# Side-chain edits in an antibody Fv against a DUF4142 protein

The target is a DUF4142 domain-containing protein from Flavobacterium.

Target sequence: MKKIFALLTLFFAFTMNVSAQDKGNVNELAKADIALLGKTVKLTAQDQTNLTALFAKKHEVLSTPNLSEERKKVVIKSIDAKLRATLSSENMAKVDANPELLKQLTQH

Starting Fv, numbered sequentially along each chain: VH: EVQLVQSGAEVKKPGSSVKVSCKASGYTFTNYYMHWVRQAPGQGLEWIGEINAYNGNTNYNQKFKDRATLTVDKSTSTAYMELSSLRSEDTAVYYCARWTAIFDSGGVLDIWGQGTLVTVSS VL: DIQMTQSPSSVSASVGDRVTITCKASQGISNFLAWYQQKPGKSPKLLIYAANNLQSGVPSRFSDSGSGTDFTLTISSLQPEDFATYFCQQYYSLPETFGGGTKVEIK

Here is the predicted structure of the unmutated complex.
């Protein structure tokens, strides 16, 4: 109950204040990504564990100062590929049907 | 049991085109990028391009951008590489390889097809 | 594009020798480098990526080191089955590029 409320609050703050500066919050940002994904697909406990690690690392890397566009493209590609390898084909099809969600999960 | 099986060797005349197939099995085809790499006799590896099997988006080595075309058929789990306007210097073994992400870092080519020899001669 | 320069182009060594192959990137690539082995007539095989992550079935005599621009593949005790050509590849930025290869010959 308290974790869900805190996650939703952090999610709104994150979407308004995306920046390269708060590495201490990458796990909270990853939980917000999980919550957002969970609105579209049903996640197993194993999916949540694997994807939390993936999204936390995404937030860490994308916050790097002076990240080149060529490096950013590789990171986005690897996050997209890892998401697809983690989710079932059924769940990935639901994510693919929602381009705004996919963009938010892989690029932000 | 993950396999990439490529089409057989081809002999082509200069100016023609070749289309090499790469059939995937043992994994979910649409969850991975497919890369194409060639190797001229006695030479190193040369990256041709990549295709996202989920949406068909491609990136090409600039050297090949005007002559190479990568496609996929999701219903048969098959990737294709077509190279047009063939020249003798296009004689090489052509490989498909599955690109697997290394967490958030990028990725590596962890599974390779057996290779397809394309010989271009008059 | 990031250029990858391998050296030496070939090396001859005896069984049991320590063999060292180097790869130099034209700009910093962190440790995002992979090594491939290719035996004559066969497709390349992924050996190692990023700081000694060995692929399943790769013997522990293979190791890598380096960060930034300078990288080394080491075979600690060369075996007859290690006769092959070795390629590095950077996976730091697009396009992902290969080194020219190093042929290891056993004498």
């Amino acid at each position: 109950m308290k974790k869900i409320f805190a996650l939703l609050t952090l999610f709104f703050a994150f979407t308004m204040n995306v920046s390269a500066q708060d590495k201490g919050n990458v796990n909270e940002l990853a939980k917000a990504d999980i919550a957002l994904l969970g609105k579209t697909v049903k996640l197993t406990a194993q999916d949540q564990t694997n994807l939390t690690a993936l999204f936390a690392k995404k937030h860490e890397v994308l916050s790097t100062p002076n990240l080149s566009e060529e490096r950013k493209k590789v990171v986005i590609k690897s996050i997209d590929a890892k998401l697809r390898a983690t989710l079932s084909s059924e769940n990935m099809a639901k994510v693919d049907a929602n381009p705004e969600l996919l963009k938010q999960l892989t690029q932000h | 049991e993950v396999q990439l099986v490529q089409s057989g060797a081809e002999v082509k005349k200069p100016g023609s085109s070749v289309k090499v197939s790469c059939k995937a099995s043992g994994y979910t085809f649409t969850n991975y990028y497919m890369h194409w790499v060639r190797q001229a006799p006695g030479q190193g590896l040369e990256w041709i391009g990549e295709i996202n099997a989920y949406n068909g988006n491609t990136n090409y080595n600039q050297k090949f951008k005007d002559r190479a075309t990568l496609t996929v058929d999701k219903s048969t789990s098959t990737a294709y590489m077509e190279l047009s306007s063939l020249r003798s210097e296009d004689t090489a073994v052509y490989y498909c390889a599955r690109w697997t992400a290394i967490f958030d870092s990028g990725g590596v080519l962890d599974i390779w097809g057996q290779g397809t020899l394309v010989t271009v001669s008059s | 594009d990031i250029q990858m320069t391998q050296s030496p182009s070939s090396v001859s060594a005896s069984v049991g020798d320590r063999v060292t192959i180097t790869c130099k990137a034209s700009q910093g690539i962190s440790n995002f480098l992979a090594w491939y082995q290719q035996k004559p007539g066969k497709s390349p095989k992924l050996l190692i990526y990023a700081a000694n992550n060995l692929q399943s079935g790769v013997p522990s005599r293979f190791s890598d080191s380096g960060s930034g621009t300078d990288f080394t593949l080491t075979i600690s005790s060369l075996q007859p089955e290690d006769f092959a050509t070795y390629f590095c590849q950077q996976y730091y930025s697009l396009p992902e590029t290969f080194g020219g290869g190093t042929k290891v010959e056993i004498k």

All structures and effects described here are predictions, and none rests on a binding measurement.

Trial 1. The edit is heavy Asn31Arg in CDR-H1, where the asparagine lies against target Arg84 and hydrogen-bonds to its backbone. The variant is predicted to bind much more tightly and becomes the parent sequence. The arginine bonds to target Ser89 and the backbone of target Arg84, Ala85 and Leu87. Its long, positive side chain probably suits the carbonyls exposed at this helix end. Hydrogen bonds also form between heavy Asn52 and target Asp80, and between the backbones of light Leu94 and target Glu70.

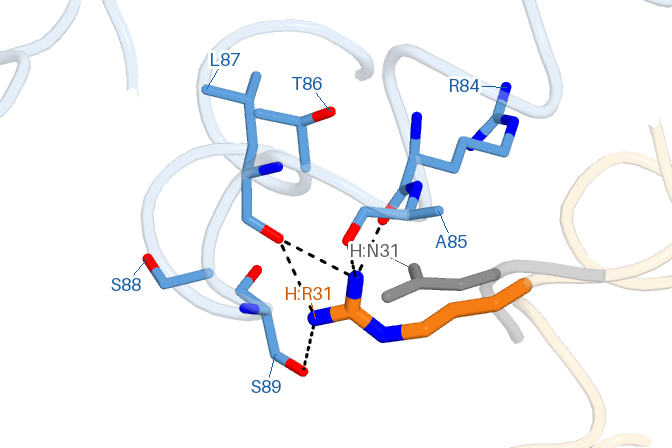
Heavy Asn31Arg, with the old side chain gray, the new one orange and target Arg84 through Ser89 blue. Throughout, dashed lines are the polar contacts of just the one model drawn; only those that persist from model to model count as bonds in the text.

Trial 2. Heavy Tyr33Asn replaces a CDR-H1 ring that rests on target Lys77 and Ala81. Predicted binding is far weaker, and the parent sequence stands. The variant cannot be placed reliably on the target, but asparagine is plausibly too small and polar to cover the lysine's hydrocarbon stem.

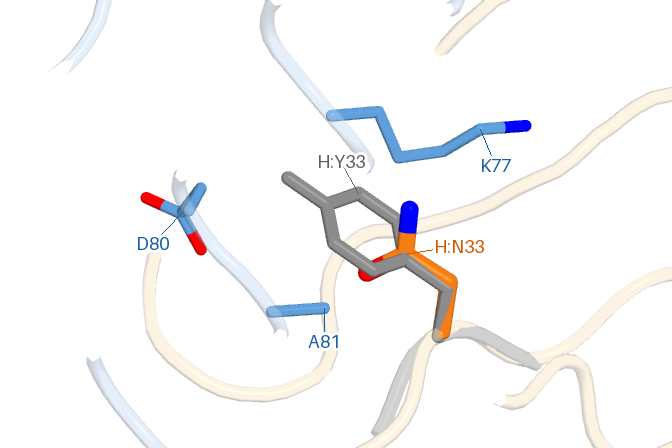
Heavy Tyr33Asn overlaid on the parent's pose, with target Lys77, Asp80 and Ala81.

Trial 3. In CDR-H2, heavy Asn55Asp puts a charge on a residue that only grazes target Arg84. Predicted affinity decreases, so the edit is dropped. The aspartate finds no lasting partner, heavy Asn52 loses its bond to target Asp80, and heavy Tyr33 leaves target Ala81. Repulsion from target Asp80 or Asp96 may be responsible.

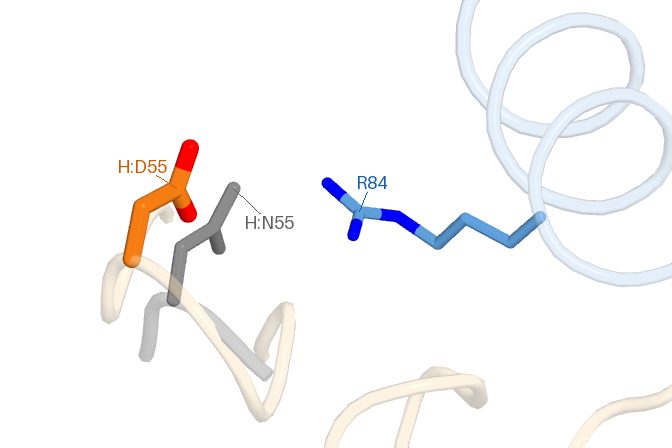
Heavy Asn55Asp with target Arg84.

Trial 4. Light Tyr92Glu alters a CDR-L3 residue that lies against target Arg71 and bonds to it through the backbone. The edit is predicted to be strongly deleterious and is not kept. Glutamate preserves both interactions but forms no salt bridge, and light Ser93 loses contact with the arginine. These small changes do not explain so large an effect.

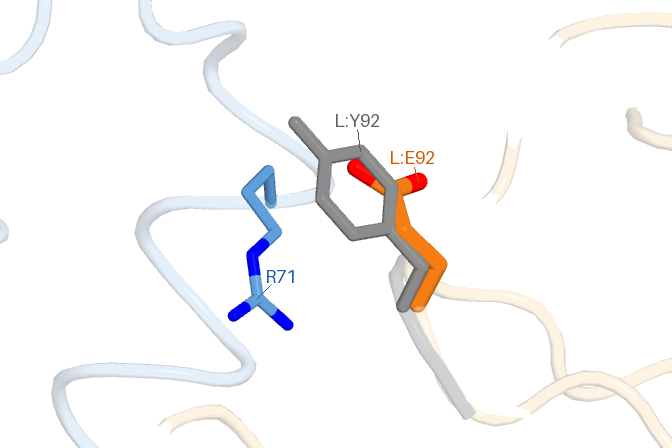
Light Tyr92Glu with target Arg71.

Trial 5. Light Glu96Trp replaces the CDR-L3 partner in a salt bridge with target Lys77. Predicted affinity decreases sharply, and the glutamate stays. Tryptophan settles against target Val74, while light Leu94 loses its hold on target Val74 and Glu70. The heavy chain gains some packing, which apparently cannot make up for the lost charge pair and the disturbed light-chain contacts.

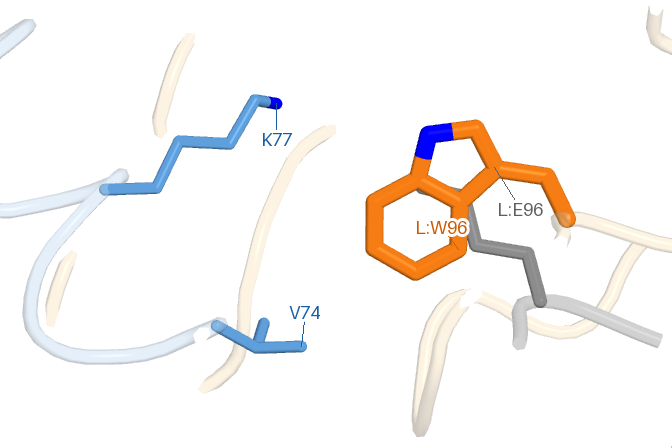
Light Glu96Trp with target Val74 and Lys77.

Trial 6. Heavy Asn52Trp/light Leu94Lys changes CDR-H2 and CDR-L3 together. The asparagine bonds to target Asp80, while the leucine touches target Lys73 and Val74 and shares a backbone hydrogen bond with target Glu70. The pair is predicted to diminish binding greatly and is discarded. No dependable bound structure emerges. A lysine beside target Lys73 could be repelled, although neither edit is tested alone.

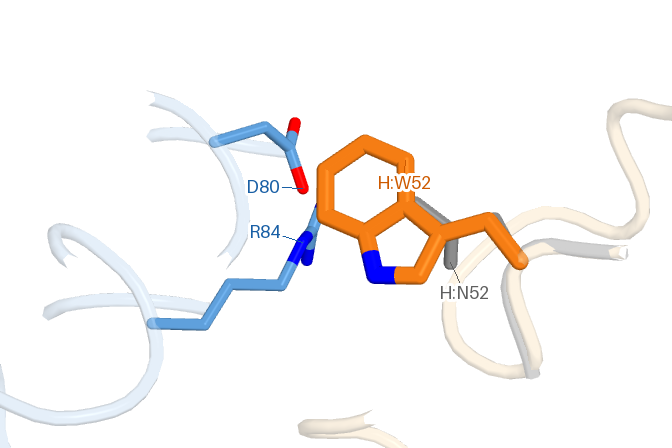
Heavy Asn52Trp overlaid on the parent's pose, with target Asp80 and Arg84.

Trial 7. Heavy Tyr33Ser exchanges the CDR-H1 ring on target Lys77 and Ala81 for a short hydroxyl side chain. The variant is predicted to bind much more weakly and is set aside. Serine makes no persistent contact, and the bonds from heavy Arg31 to target Arg84 and from heavy Asn52 to target Asp80 disappear. Together with trial 2, this suggests that the ring both covers the helix and steadies neighboring contacts.

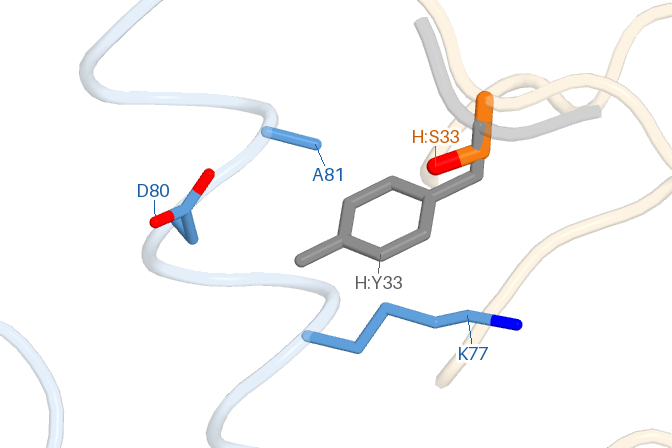
Heavy Tyr33Ser with target Lys77, Asp80 and Ala81.

Trial 8. Heavy Trp99Gln/Ser105Asp edits CDR-H3, where the tryptophan lies across target Lys77 and Ser78 and the serine's backbone bonds to target Arg71. Predicted binding is much weaker, leaving the parent sequence unchanged. The modelled placement is too uncertain to yield contacts. Loss of the broad indole surface is a plausible cause, but this trial cannot separate the edits.

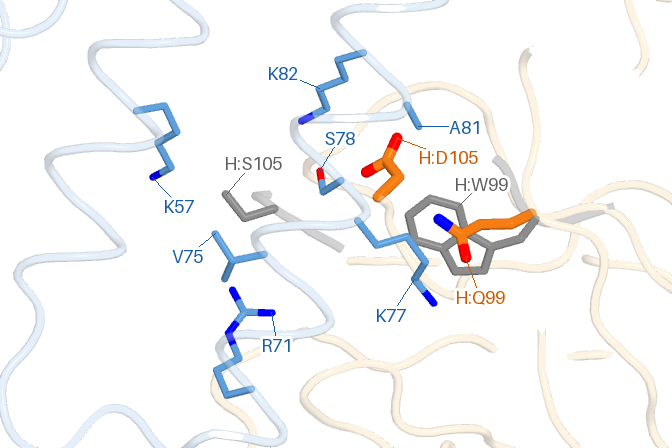
Heavy Trp99Gln/Ser105Asp overlaid on the parent's pose, with target residues including Arg71, Lys77 and Ser78.

Trial 9. Heavy Trp99Glu changes only the CDR-H3 tryptophan over target Lys77 and Ser78. Predicted affinity decreases steeply, and the edit is rejected. Again the Fv has no well-defined position. Although glutamate could in principle pair with the lysine, this site seems to need a large packing surface.

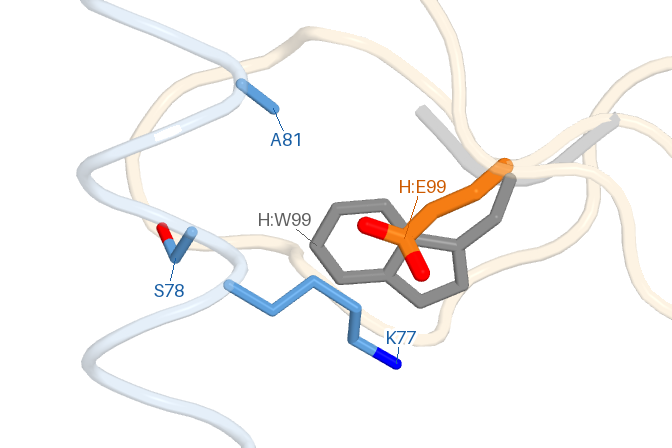
Heavy Trp99Glu overlaid on the parent's pose, with target Lys77, Ser78 and Ala81.

Trial 10. Heavy Tyr54Leu puts a branched side chain in place of a CDR-H2 ring that contacts target Arg84 and Asp96. This is predicted to be highly deleterious, so the parent sequence is retained. Leucine only brushes target Arg84, Met92 and Asp96, and the Fv shifts. Heavy Arg31, Asn52 and Trp99 lose interactions with target Arg84, Asp80 and Ser78, respectively. The branched shape may fit poorly enough to unsettle the wider interface.

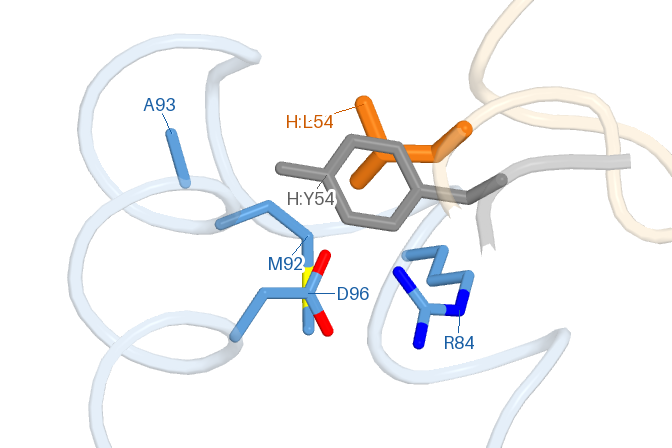
Heavy Tyr54Leu with target Arg84, Met92, Ala93 and Asp96.

Trial 11. Heavy Ala101Val/Ser105Asp alters the CDR-H3 alanine that touches target Lys82 and the serine whose backbone bonds to target Arg71. The pair is predicted to boost binding, and both edits enter the parent sequence. Valine spans target Ser78, Ala81 and Lys82. Aspartate keeps the backbone bond, lies against target Lys57 and Arg71, and forms a salt bridge with the latter. Heavy Asp104 also gains contact with target Leu54 and a salt bridge to target Lys82. Fuller packing and charge pairing may both contribute, in unknown shares. The result also points toward heavy Trp99Gln as the liability in trial 8.

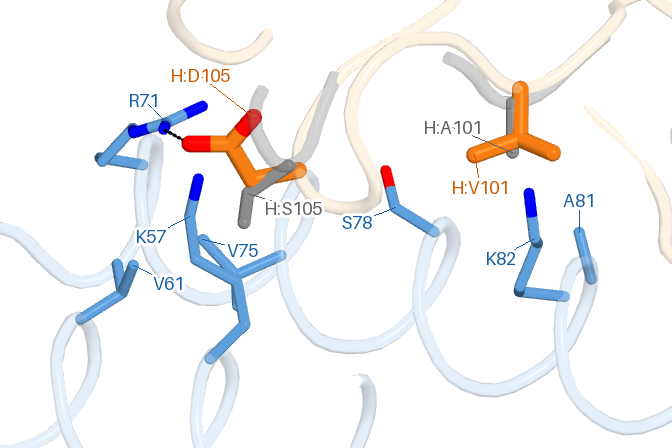
Heavy Ala101Val/Ser105Asp with target residues including Lys57, Arg71, Ser78, Ala81 and Lys82.

Trial 12. Heavy Trp99Gln/light Ser93Arg replaces the CDR-H3 ring on target Lys77 and Ser78 and a CDR-L3 serine against target Glu70 and Arg71. The variant is predicted to bind far more weakly, and neither edit is kept. Its bound arrangement is unresolved, as with the earlier replacements of heavy Trp99. That pattern implicates the missing tryptophan and leaves the new arginine's own effect unknown.

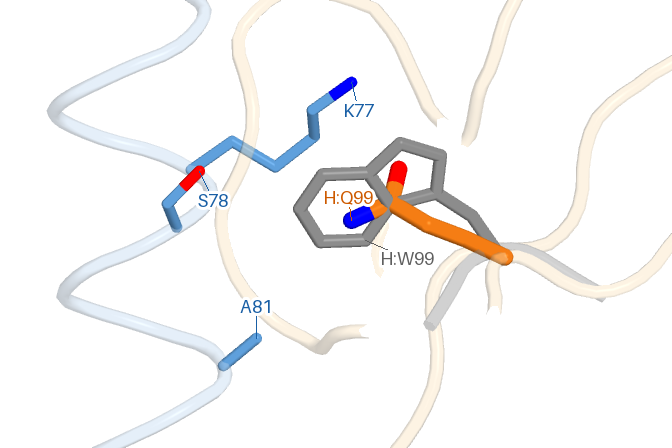
Heavy Trp99Gln overlaid on the parent's pose, with target Lys77, Ser78 and Ala81.

Trial 13. Heavy Glu50Trp exchanges a CDR-H2 glutamate that lies against target Lys77 and forms a salt bridge with it. The edit is predicted to diminish binding severely and is dropped. No trustworthy complex is obtained. As in trial 5, a bulky neutral ring removes a countercharge for the lysine, and here it may also crowd the site.

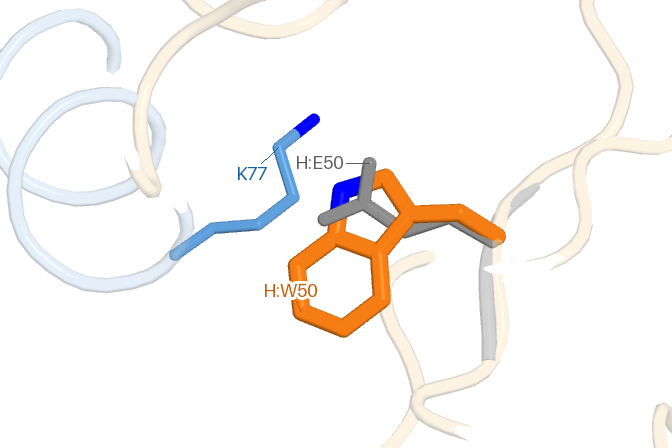
Heavy Glu50Trp overlaid on the parent's pose, with target Lys77.

Trial 14. Light Tyr92Thr/Ser93Asn changes adjacent CDR-L3 residues. The tyrosine rests on target Arg71 and bonds to it through the backbone, while the serine touches target Glu70 and Arg71. Predicted binding is weaker, and the parent sequence stands. Asparagine preserves the serine's contacts, but threonine keeps only the backbone bond, and light Glu96 loses its salt bridge to target Lys77. Either loss could matter, and neither edit can be singled out.

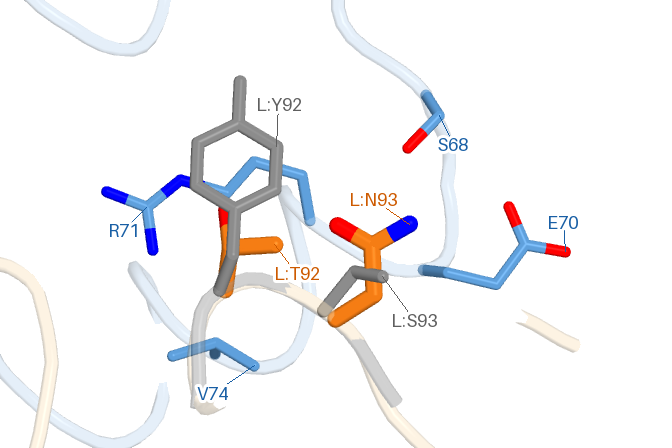
Light Tyr92Thr/Ser93Asn with target Ser68, Glu70, Arg71 and Val74.

Trial 15. Heavy His35Glu/Asn52Trp replaces a CDR-H1 histidine that scarcely reaches target Lys77 and the CDR-H2 asparagine bonded to target Asp80. Predicted affinity decreases, so both edits are left behind. The glutamate nevertheless forms a salt bridge with target Lys77, the tryptophan meets target Arg84, and heavy Tyr54 bonds to target Asp96. These gains do not explain the outcome. Losing the asparagine's bond, or crowding another acid around the lysine, may outweigh them.

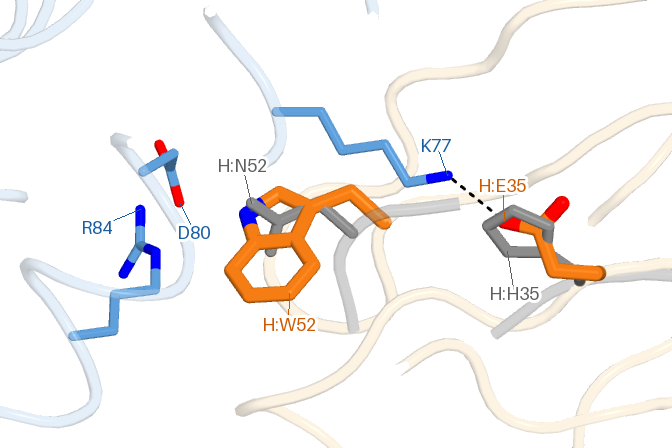
Heavy His35Glu/Asn52Trp with target Lys77, Asp80 and Arg84.

Trial 16. Heavy Tyr54Gly replaces the CDR-H2 ring that lies on target Arg84 and Asp96. The edit is predicted to be beneficial and joins the parent sequence. Glycine hardly touches either residue, but heavy Asn55 now hydrogen-bonds to target Asp96. Heavy Arg31 trades its bond to target Ser89 for one to the backbone of target Ala85, and heavy Asp105 loses its packing on target Arg71 while keeping the salt bridge. Unlike leucine, tried in an earlier parent, glycine may give the loop the room and flexibility to settle against the target.

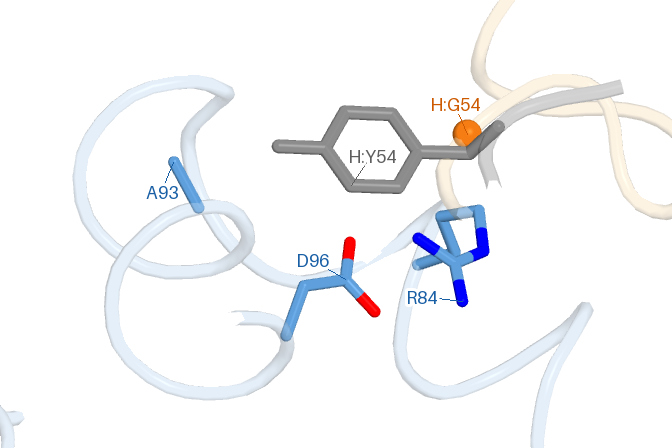
Heavy Tyr54Gly with target Arg84, Ala93 and Asp96.

Trial 17. Light Phe32Pro/Tyr92Phe edits rings in CDR-L1 and CDR-L3 that both lie against target Arg71. The combination is predicted to be about neutral and is not adopted. Proline has no stable target contact, whereas the new phenylalanine keeps the tyrosine's packing and backbone bond. Heavy Arg31, Tyr33 and Asp104 pick up contacts with target Ser89, Asp80 and Lys57, respectively. The light Phe32 ring and the light Tyr92 hydroxyl appear dispensable, though opposing effects could be canceling.

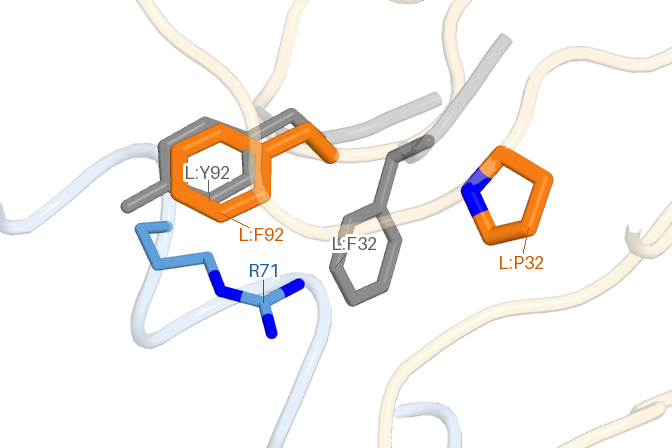
Light Phe32Pro/Tyr92Phe with target Arg71.

The best design of the series is the variant from trial 16, which carries heavy Asn31Arg/Tyr54Gly/Ala101Val/Ser105Asp and an unchanged light chain. It is predicted to bind much more tightly than the starting Fv, and its interface is modelled with confidence.

Final sequence: VH: EVQLVQSGAEVKKPGSSVKVSCKASGYTFTRYYMHWVRQAPGQGLEWIGEINAGNGNTNYNQKFKDRATLTVDKSTSTAYMELSSLRSEDTAVYYCARWTVIFDDGGVLDIWGQGTLVTVSS VL: DIQMTQSPSSVSASVGDRVTITCKASQGISNFLAWYQQKPGKSPKLLIYAANNLQSGVPSRFSDSGSGTDFTLTISSLQPEDFATYFCQQYYSLPETFGGGTKVEIK

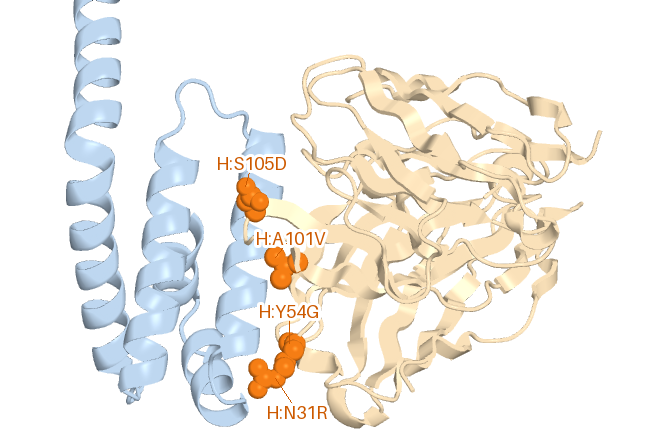
The whole final complex, with the target pale blue, the binder pale orange and the side chains that differ from the start as orange spheres.

The predictions favor a binder that surrounds target Lys77 with both acids and aromatic rings. Heavy Glu50 and light Glu96 supply the countercharge, while heavy Tyr33 and Trp99 supply the packing. At target Arg71, they favor an aromatic residue at light position 92. They also favor the combination of aspartate at heavy position 105, paired with that arginine, and a compact hydrophobic valine at heavy position 101. Heavy Asp104 then pairs with target Lys82, and light Leu94 covers target Lys73 and Val74.

Where the target helix ends, the preference is for arginine at heavy position 31, reaching the backbone carbonyls. In CDR-H2 it is for neutral amides at heavy positions 52 and 55, facing target Asp80 and Asp96, with glycine at heavy position 54.

The predictions argue against smaller polar residues at heavy positions 33 and 99, tryptophan in place of either central glutamate, and leucine at heavy position 54. They also disfavor acids at heavy position 55 and light position 92, so a nearby positive charge on the target is not reason enough to add a negative one.